Q: The target is a bacterial VapC family toxin from a type II toxin-antitoxin system: MASTPQAINGYLLDTSVVLAARYEGSANHELVTQWIESHGENPVFVSVVTRGELEFGDECFRIKHRSESPLPSDELTADYEVLLVSDDAAEAYGKLRAIIFAERAPTLFAKSVRGRSMADLVDEITDRKLSIQENDLWLVSVAMAHNLIFVTVDKAGGMDTIVTVAQYESQTIFL

The starting binder is a nanobody: DVQLQASGGGSVQAGGSLRLSCVASQNISNFYLLGWYRQVPGSQRERVALIFGDIILYAGSVEGRFTISRDNAKNSIYLQMNNLKPEDSAVYYCRAIGSGDYWGQGTQVTVSS

Folding the sequences together gives this model.
């Protein structure tokens, strides 16, 4: 199903993949766990961005329930090397964000780009929200900086737009 | 204020080539994004190729077959379309973005098998 590009450095897992592996009741759980088990020969990474998203979940759980999360984020990522955000990732992020903004929201781009949320951009071609999450931009940018195959279960919510603009379709696995 | 006139469409057999042209009424060096888009009836307009500063992007379905280019002296944007396939049949629109967002009127490309 998924294709592997030439000369890869390994895989970067999207937060959605890490979460799907965690929850046995997830619709994608079996697919994700089988995929991870069959691809152990190459390094599998997560980003510090994913660690941050999972830590947020842990803190929300602690506050709401006055107890520790039953599946702490450091345990969920213990089997993976965690990548920091490099200068190369920051450059890719800036370029991707600028292109998406300029192409899909040119009216806002002409005014000001500072302080604008990507999640709330309206695609001026389709009149629909792009629903692009900033952390997804960072995750794809980290994958690009390390020439990793990006692995996600989520084609909705703006991820497809990010991957398309990045020209990263051949290096992305949608499970 | 800015007018874009697209031309060069037509009918060709699969495997053939066409060259689309788009002439702007103003200096195209004033635009930071120049592009070609296409639309099949009943579908949303989709990006085919664009120039954004030094960056050139192509839709995956056309990469290696289509080439976007510009000629600032002629205020023109081009799309060279090689090895055309029936699925490339669409109305093709040029676009220029700067202080405003401008679209050409479209030119029909029809590729028969």

Where do they meet?

A: All structures and binding outcomes here are computed predictions, not measurements. With each chain numbered sequentially, the site centers on target Glu103, in a helix. The binder's Tyr37 hydrogen-bonds to it, Arg47 forms a salt bridge, and Leu33 and Leu50 rest against it. CDR2 covers target Ile99, CDR1 reaches target Phe109, and the framework meets a target loop at Ile125 and Thr126. Each round alters the template, meaning the best design so far.

Q: Binder Tyr32 lies against target Phe109, while binder Ser99 has no stable partner. Is binding lost with Y32H and S99N?

A: Yes, predicted binding declines sharply, and the binder has no reliable placement. Histidine may be too small and polar for Phe109, though the swaps aren't separated.

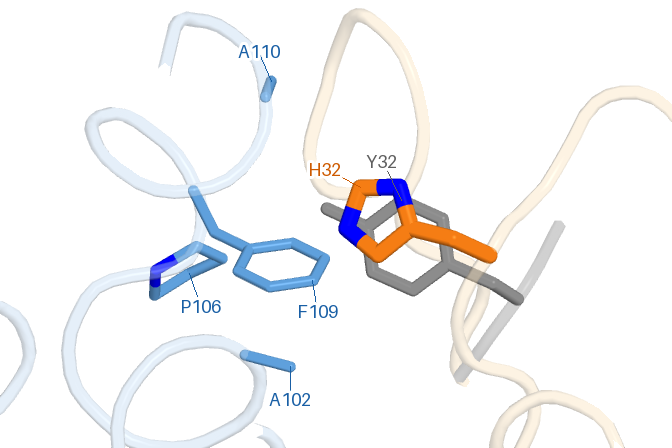
Y32H beside target Ala102, Pro106 and Phe109, with the old side chain gray, the new one orange and target residues blue. The close-ups each come from a single predicted structure, whose polar contacts are dashed; some don't hold up in repeat predictions, and the text doesn't count them.

Q: Binder Leu33 touches target Ala102 and Glu103, next to Tyr32's contact. Say whether Y32I with L33M raises binding.

A: It doesn't; it lowers predicted binding greatly. No dependable pose emerges, perhaps because isoleucine cannot replace a flat ring against target Phe109, although methionine may contribute.

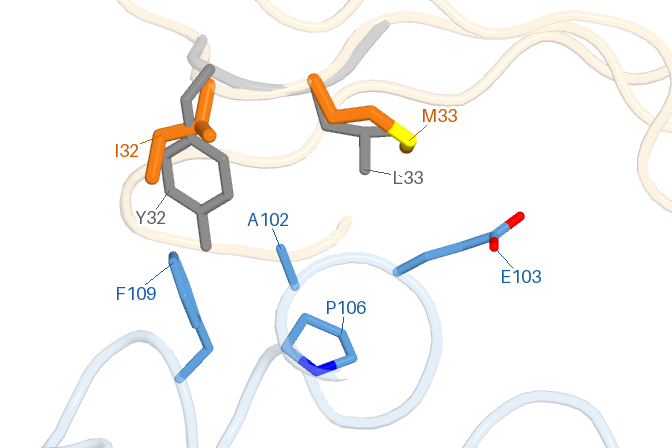
Y32I and L33M overlaid on the template's pose, near target Ala102, Glu103 and Phe109.

Q: Binder Phe52 covers target Ala98, Ile99 and Ala102, and binder Ile55 also meets Ile99. Do F52V and I55T sacrifice binding strength?

A: No, predicted strength improves, and this becomes the template. Val52 keeps only target Ile99, while Thr55 touches and hydrogen-bonds to target Lys95. Binder Trp103 leaves target Ile125. A hydroxyl plausibly suits the lysine better than a hydrocarbon does, but either swap could be responsible.

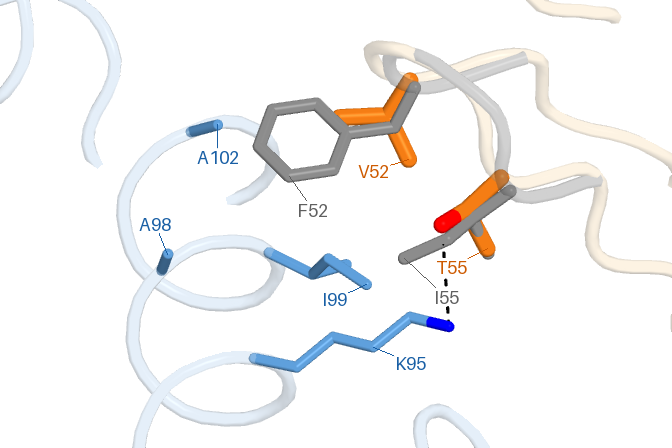
F52V and I55T beside target Lys95, Ala98, Ile99 and Ala102.

Q: Back at binder Tyr32 and Leu33, facing target Phe109 and Glu103, should Y32L with L33V be considered a gain-of-binding variant?

A: No, it is predicted to lose binding heavily, with no trustworthy pose. Both side chains shrink and may no longer reach their partners.

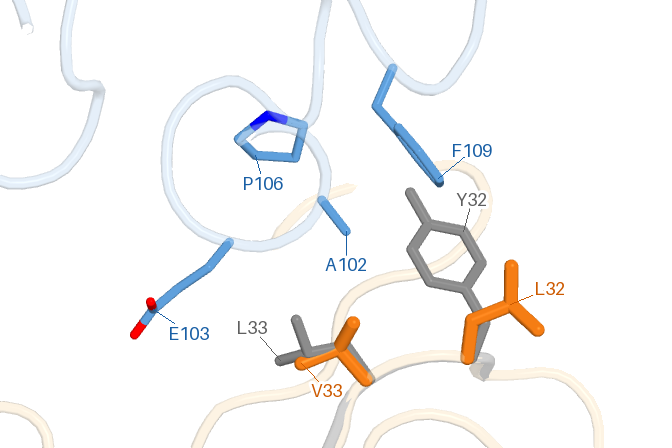
Y32L and L33V overlaid on the template's pose, near target Ala102, Glu103 and Phe109.

Q: Binder Leu50 touches target Glu103, and binder Leu57 touches target Gln167. Is binding lost with L50Y and L57I?

A: No, the prediction is a large gain, and both swaps enter the template. Tyr50 stays against target Glu103, and Ile57 meets target Val165. Binder Arg47 now presses against target Glu103 and Arg104, and binder Gln44 bonds to the backbone of target Thr126. Binder Arg95 loses its bond to Glu103's backbone, and binder Asp101 leaves target Pro106. The larger ring may fill space better, while isoleucine finds a hydrophobic partner.

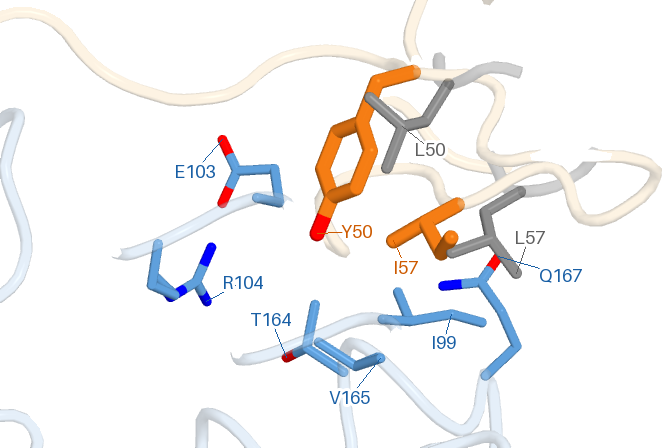
L50Y and L57I among target Glu103, Arg104, Val165 and Gln167.

Q: Binder Tyr58 hydrogen-bonds through its backbone to target Gln167, and binder Asp101 sits near the like-charged target Glu124. Say whether Y58N with D101E raises binding.

A: It doesn't; predicted binding is about flat, so the template stays. The backbone bond and the charge mismatch both persist, which probably explains why little changes.

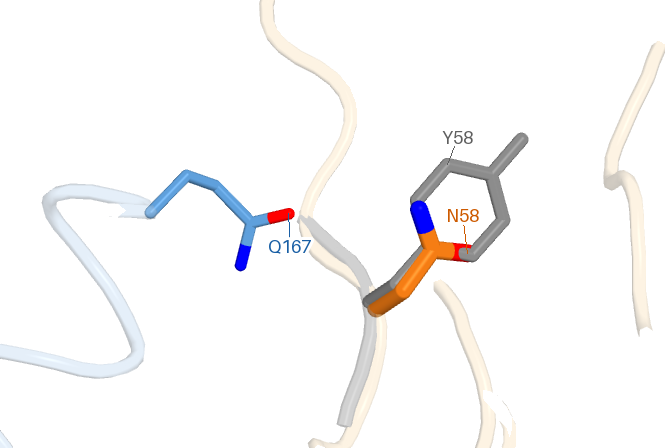
Y58N beside target Gln167.

Q: Binder Leu33 meets target Glu103, and binder Thr55 contacts target Lys95 and Ile99. Do L33F and T55P sacrifice binding strength?

A: Yes, much of the predicted strength goes, and the pose becomes uncertain. Proline removes the hydroxyl and constrains the backbone, which may disturb CDR2; phenylalanine's share is unknown.

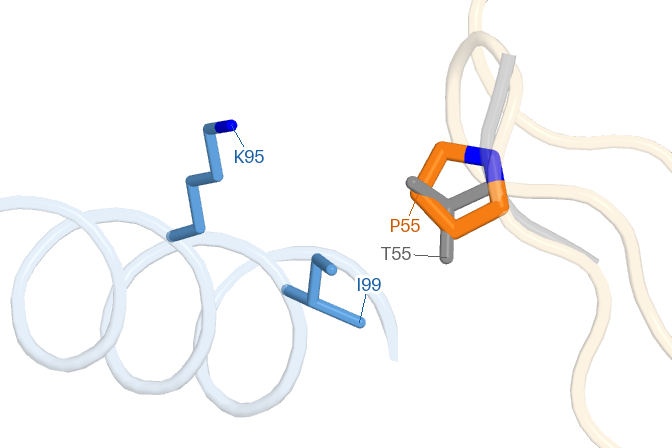
T55P beside target Lys95 and Ile99.

Q: Binder Tyr32 now spans target Ala102 and Phe109, while binder Thr55 bonds to target Lys95. Should Y32S with T55V count as a gain of binding?

A: No, modelled binding falls steeply, leaving no settled placement. Serine lacks the ring, and valine resembles threonine without its hydroxyl, so either loss could matter.

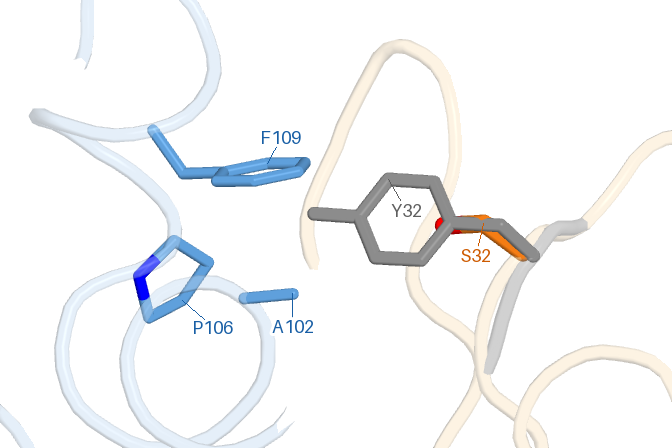
Y32S overlaid on the template's pose, near target Ala102, Pro106 and Phe109.

Q: Take that same Tyr32, plus binder Tyr50 against target Glu103. Is binding lost with Y32W and Y50S?

A: Yes, predicted binding declines greatly. Trp32 reaches target Ala102, Pro106 and Phe109, and Ser50 hydrogen-bonds to Glu103. However, binder Tyr37 loses its bond to Glu103, and binder Thr55 lets go of target Lys95. Enlarging one side chain while shrinking another may shift the binder unfavorably.

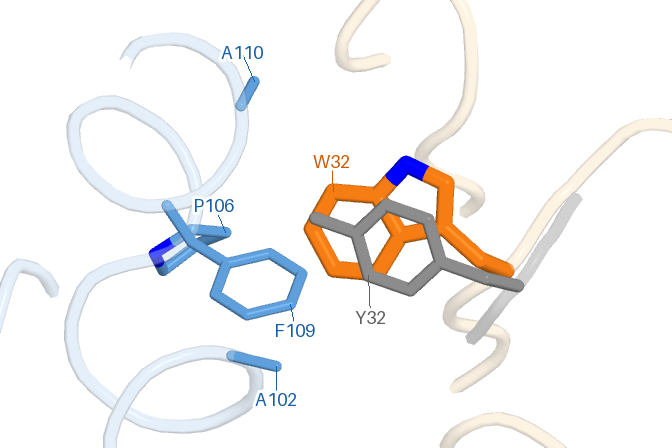
Y32W beside target Ala102, Pro106 and Phe109.

Q: Binder Tyr50 touches target Glu103, and binder Arg95 now forms a salt bridge with it. Say whether Y50D with R95G raises binding.

A: It doesn't; computed binding is far lower, without a credible pose. Adding a negative charge beside glutamate while removing a positive partner probably creates repulsion.

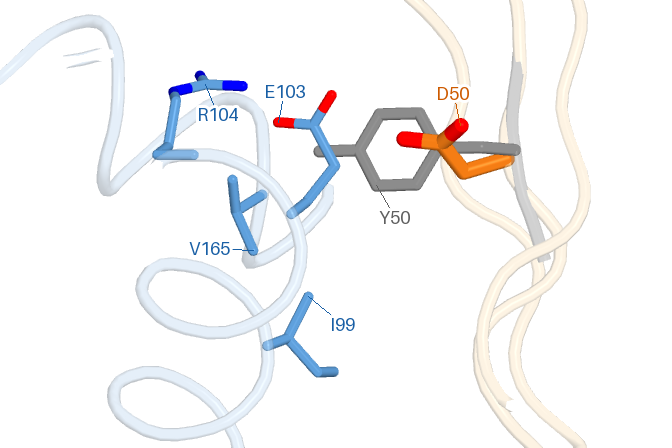
Y50D overlaid on the template's pose, near target Glu103 and Arg104.

Q: With binder Tyr50 against target Glu103 and binder Asp101 near target Glu124, do Y50T and D101E sacrifice binding strength?

A: Yes, predicted strength drops sharply. Thr50 touches and hydrogen-bonds to Glu103, but binder Arg95 loses its salt bridge. D101E keeps the charge mismatch and was tolerated alongside Y58N, so losing the ring is the likelier cause.

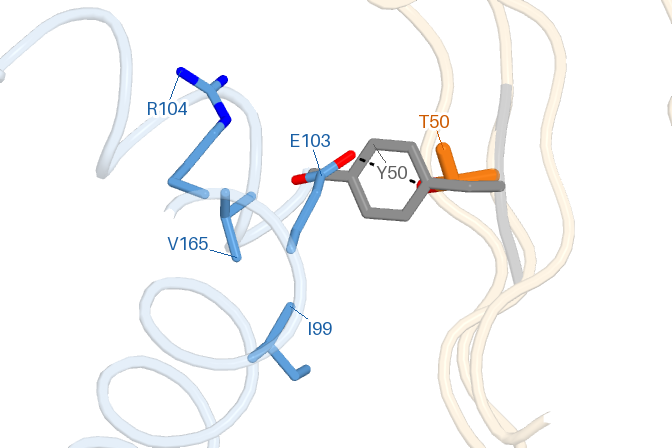
Y50T among target Ile99, Glu103, Arg104 and Val165.

Q: Binder Tyr58 has its backbone bond to target Gln167, and binder Ser99 still lacks a lasting contact. Should Y58F with S99D be considered a gain-of-binding variant?

A: Yes, it gains predicted binding and becomes the template. Phe58 keeps the backbone bond and Asp99 finds no regular partner, so the contacts don't explain the gain.

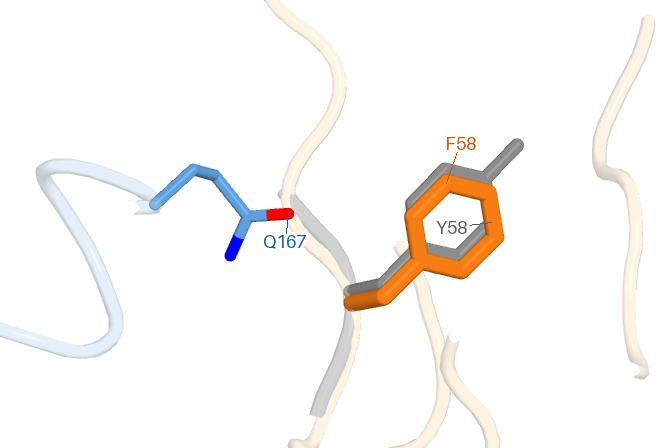
Y58F beside target Gln167.

Q: Binder Leu33 rests on target Glu103, and binder Thr55 on target Lys95 and Ile99. Is binding lost with L33R and T55D?

A: Yes, predicted binding declines severely, and the binder cannot be placed with confidence. The new charges look complementary to the target's, but partly burying them may cost more than pairing repays.

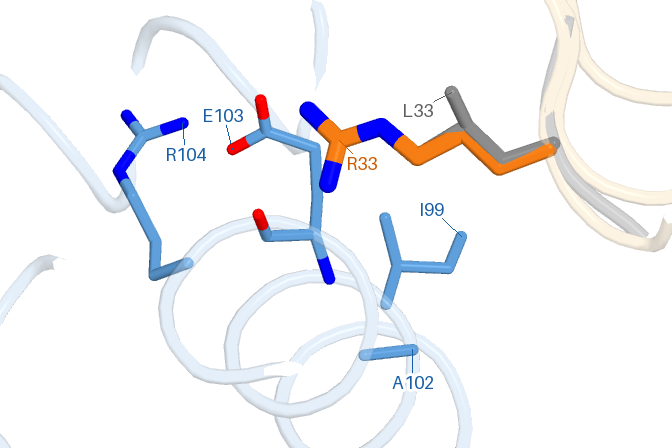
L33R overlaid on the template's pose, near target Ala102, Glu103 and Arg104.

Q: Binder Tyr50 meets target Glu103, and binder Phe58 bonds to target Gln167. Say whether reverting both, Y50L and F58Y, raises binding.

A: It doesn't; it lowers predicted binding greatly. Both contacts survive and new backbone bonds form, but the binder's Tyr32, Gln44 and Arg47 lose contacts with target Ala102, Thr126 and Arg104, respectively. Tyr50 may help seat the wider interface.

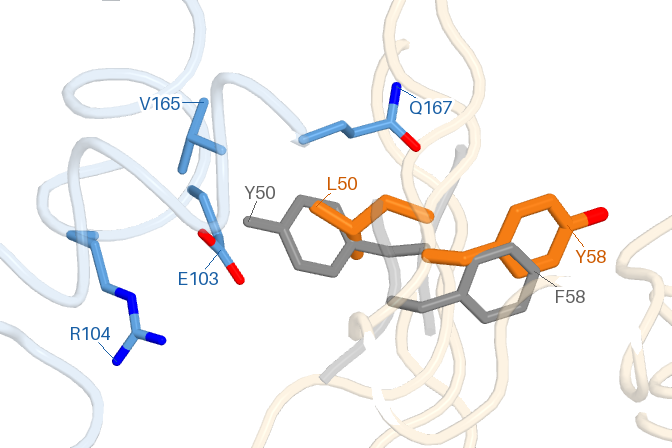
Y50L and F58Y among target Glu103, Arg104, Val165 and Gln167.

Q: Binder Leu33 and Tyr50 both touch target Glu103. Do L33F and Y50L sacrifice binding strength?

A: Yes, the predicted sacrifice is large. Phe33 contacts target Ala102 and Glu103, while Leu50 only grazes Glu103. The same three contacts vanish as in the previous round, which points toward the shared Y50L without isolating it.

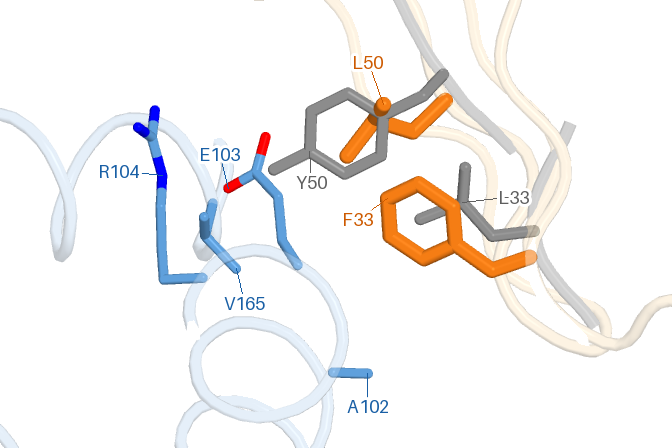
L33F and Y50L beside target Ala102, Glu103 and Arg104.

Q: Binder Val52 sits against target Ile99, and binder Ile56 just brushes target Gln167. Should V52I with I56V count as a gain of binding?

A: No, the predicted effect is roughly neutral, and the template stays. Both contacts persist, binder Tyr32 adds a bond to target Ala102's backbone, and binder Ile57 reaches Ile99. There appears to be room for one carbon more or less at the swapped positions.

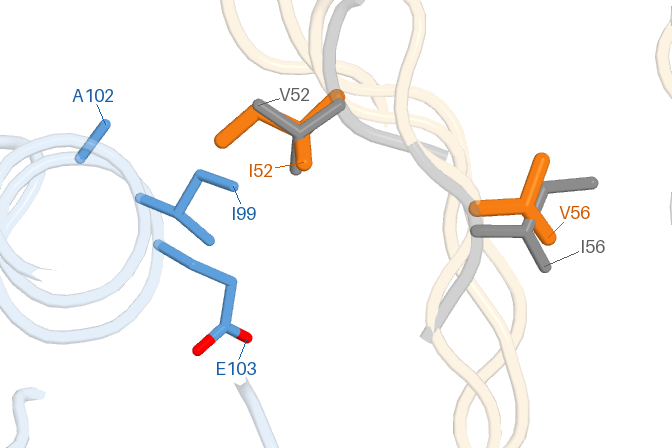
V52I and I56V with target Ile99, Ala102 and Glu103.

Q: Binder Thr55 contacts target Lys95 and Ile99, and binder Ile57 lies on target Thr164 and Val165. Is binding lost with T55I and I57L?

A: Yes, predicted binding declines sharply, with no reliable pose, although both are starting residues. Losing the hydroxyl and moving a side-chain branch may spoil the fit of the remodelled CDR2.

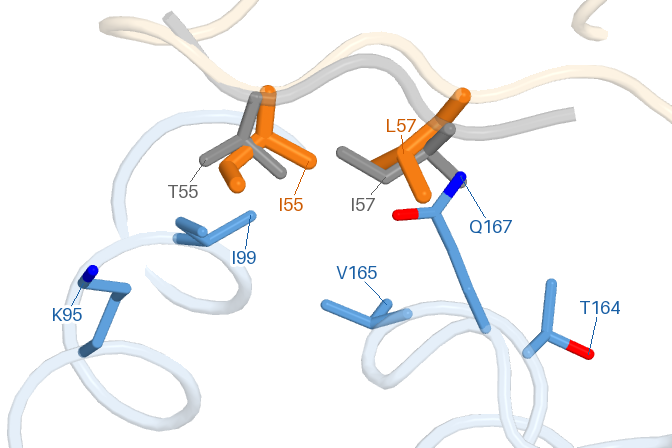
T55I and I57L among target Lys95, Ile99, Thr164 and Val165.

Q: Which design is best overall?

A: The template carrying L50Y, F52V, I55T, L57I, Y58F and S99D, which is predicted to bind far better than the start and has a confidently modelled interface.

Its sequence is: DVQLQASGGGSVQAGGSLRLSCVASQNISNFYLLGWYRQVPGSQRERVAYIVGDTIIFAGSVEGRFTISRDNAKNSIYLQMNNLKPEDSAVYYCRAIGDGDYWGQGTQVTVSS

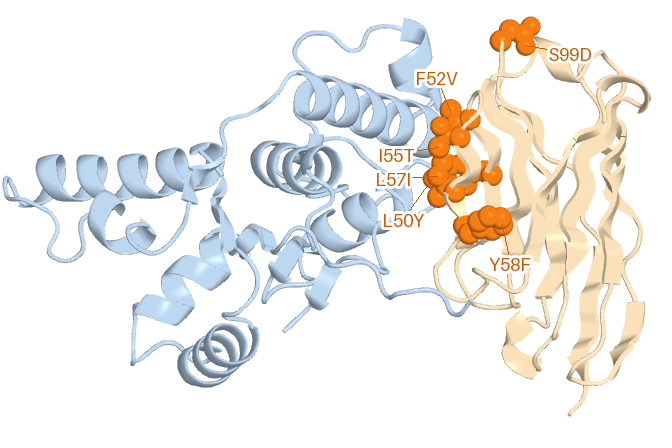
The whole complex, with the target pale blue, the binder pale orange and side chains that differ from the start as orange spheres.

Q: What does this target want from a binder?

A: The predictions favor surrounding target Glu103 with the binder's positive Arg47 and Arg95, a hydrogen bond from Tyr37, and packing from Leu33 and Tyr50. They also favor tyrosine at binder position 32 against target Ala102 and Phe109, valine or isoleucine at 52 against target Ile99, threonine's hydroxyl at 55 for target Lys95, and isoleucine at 57 against target Thr164 and Val165. Position 58 bonds through its backbone and seems more permissive.

They disfavor shrinking Tyr50, even for a new hydrogen bond, replacing Tyr32 or Leu33, removing the hydroxyl at 55, and putting negative charge beside target Glu103. Because the swaps come in pairs, each single-position preference remains an inference.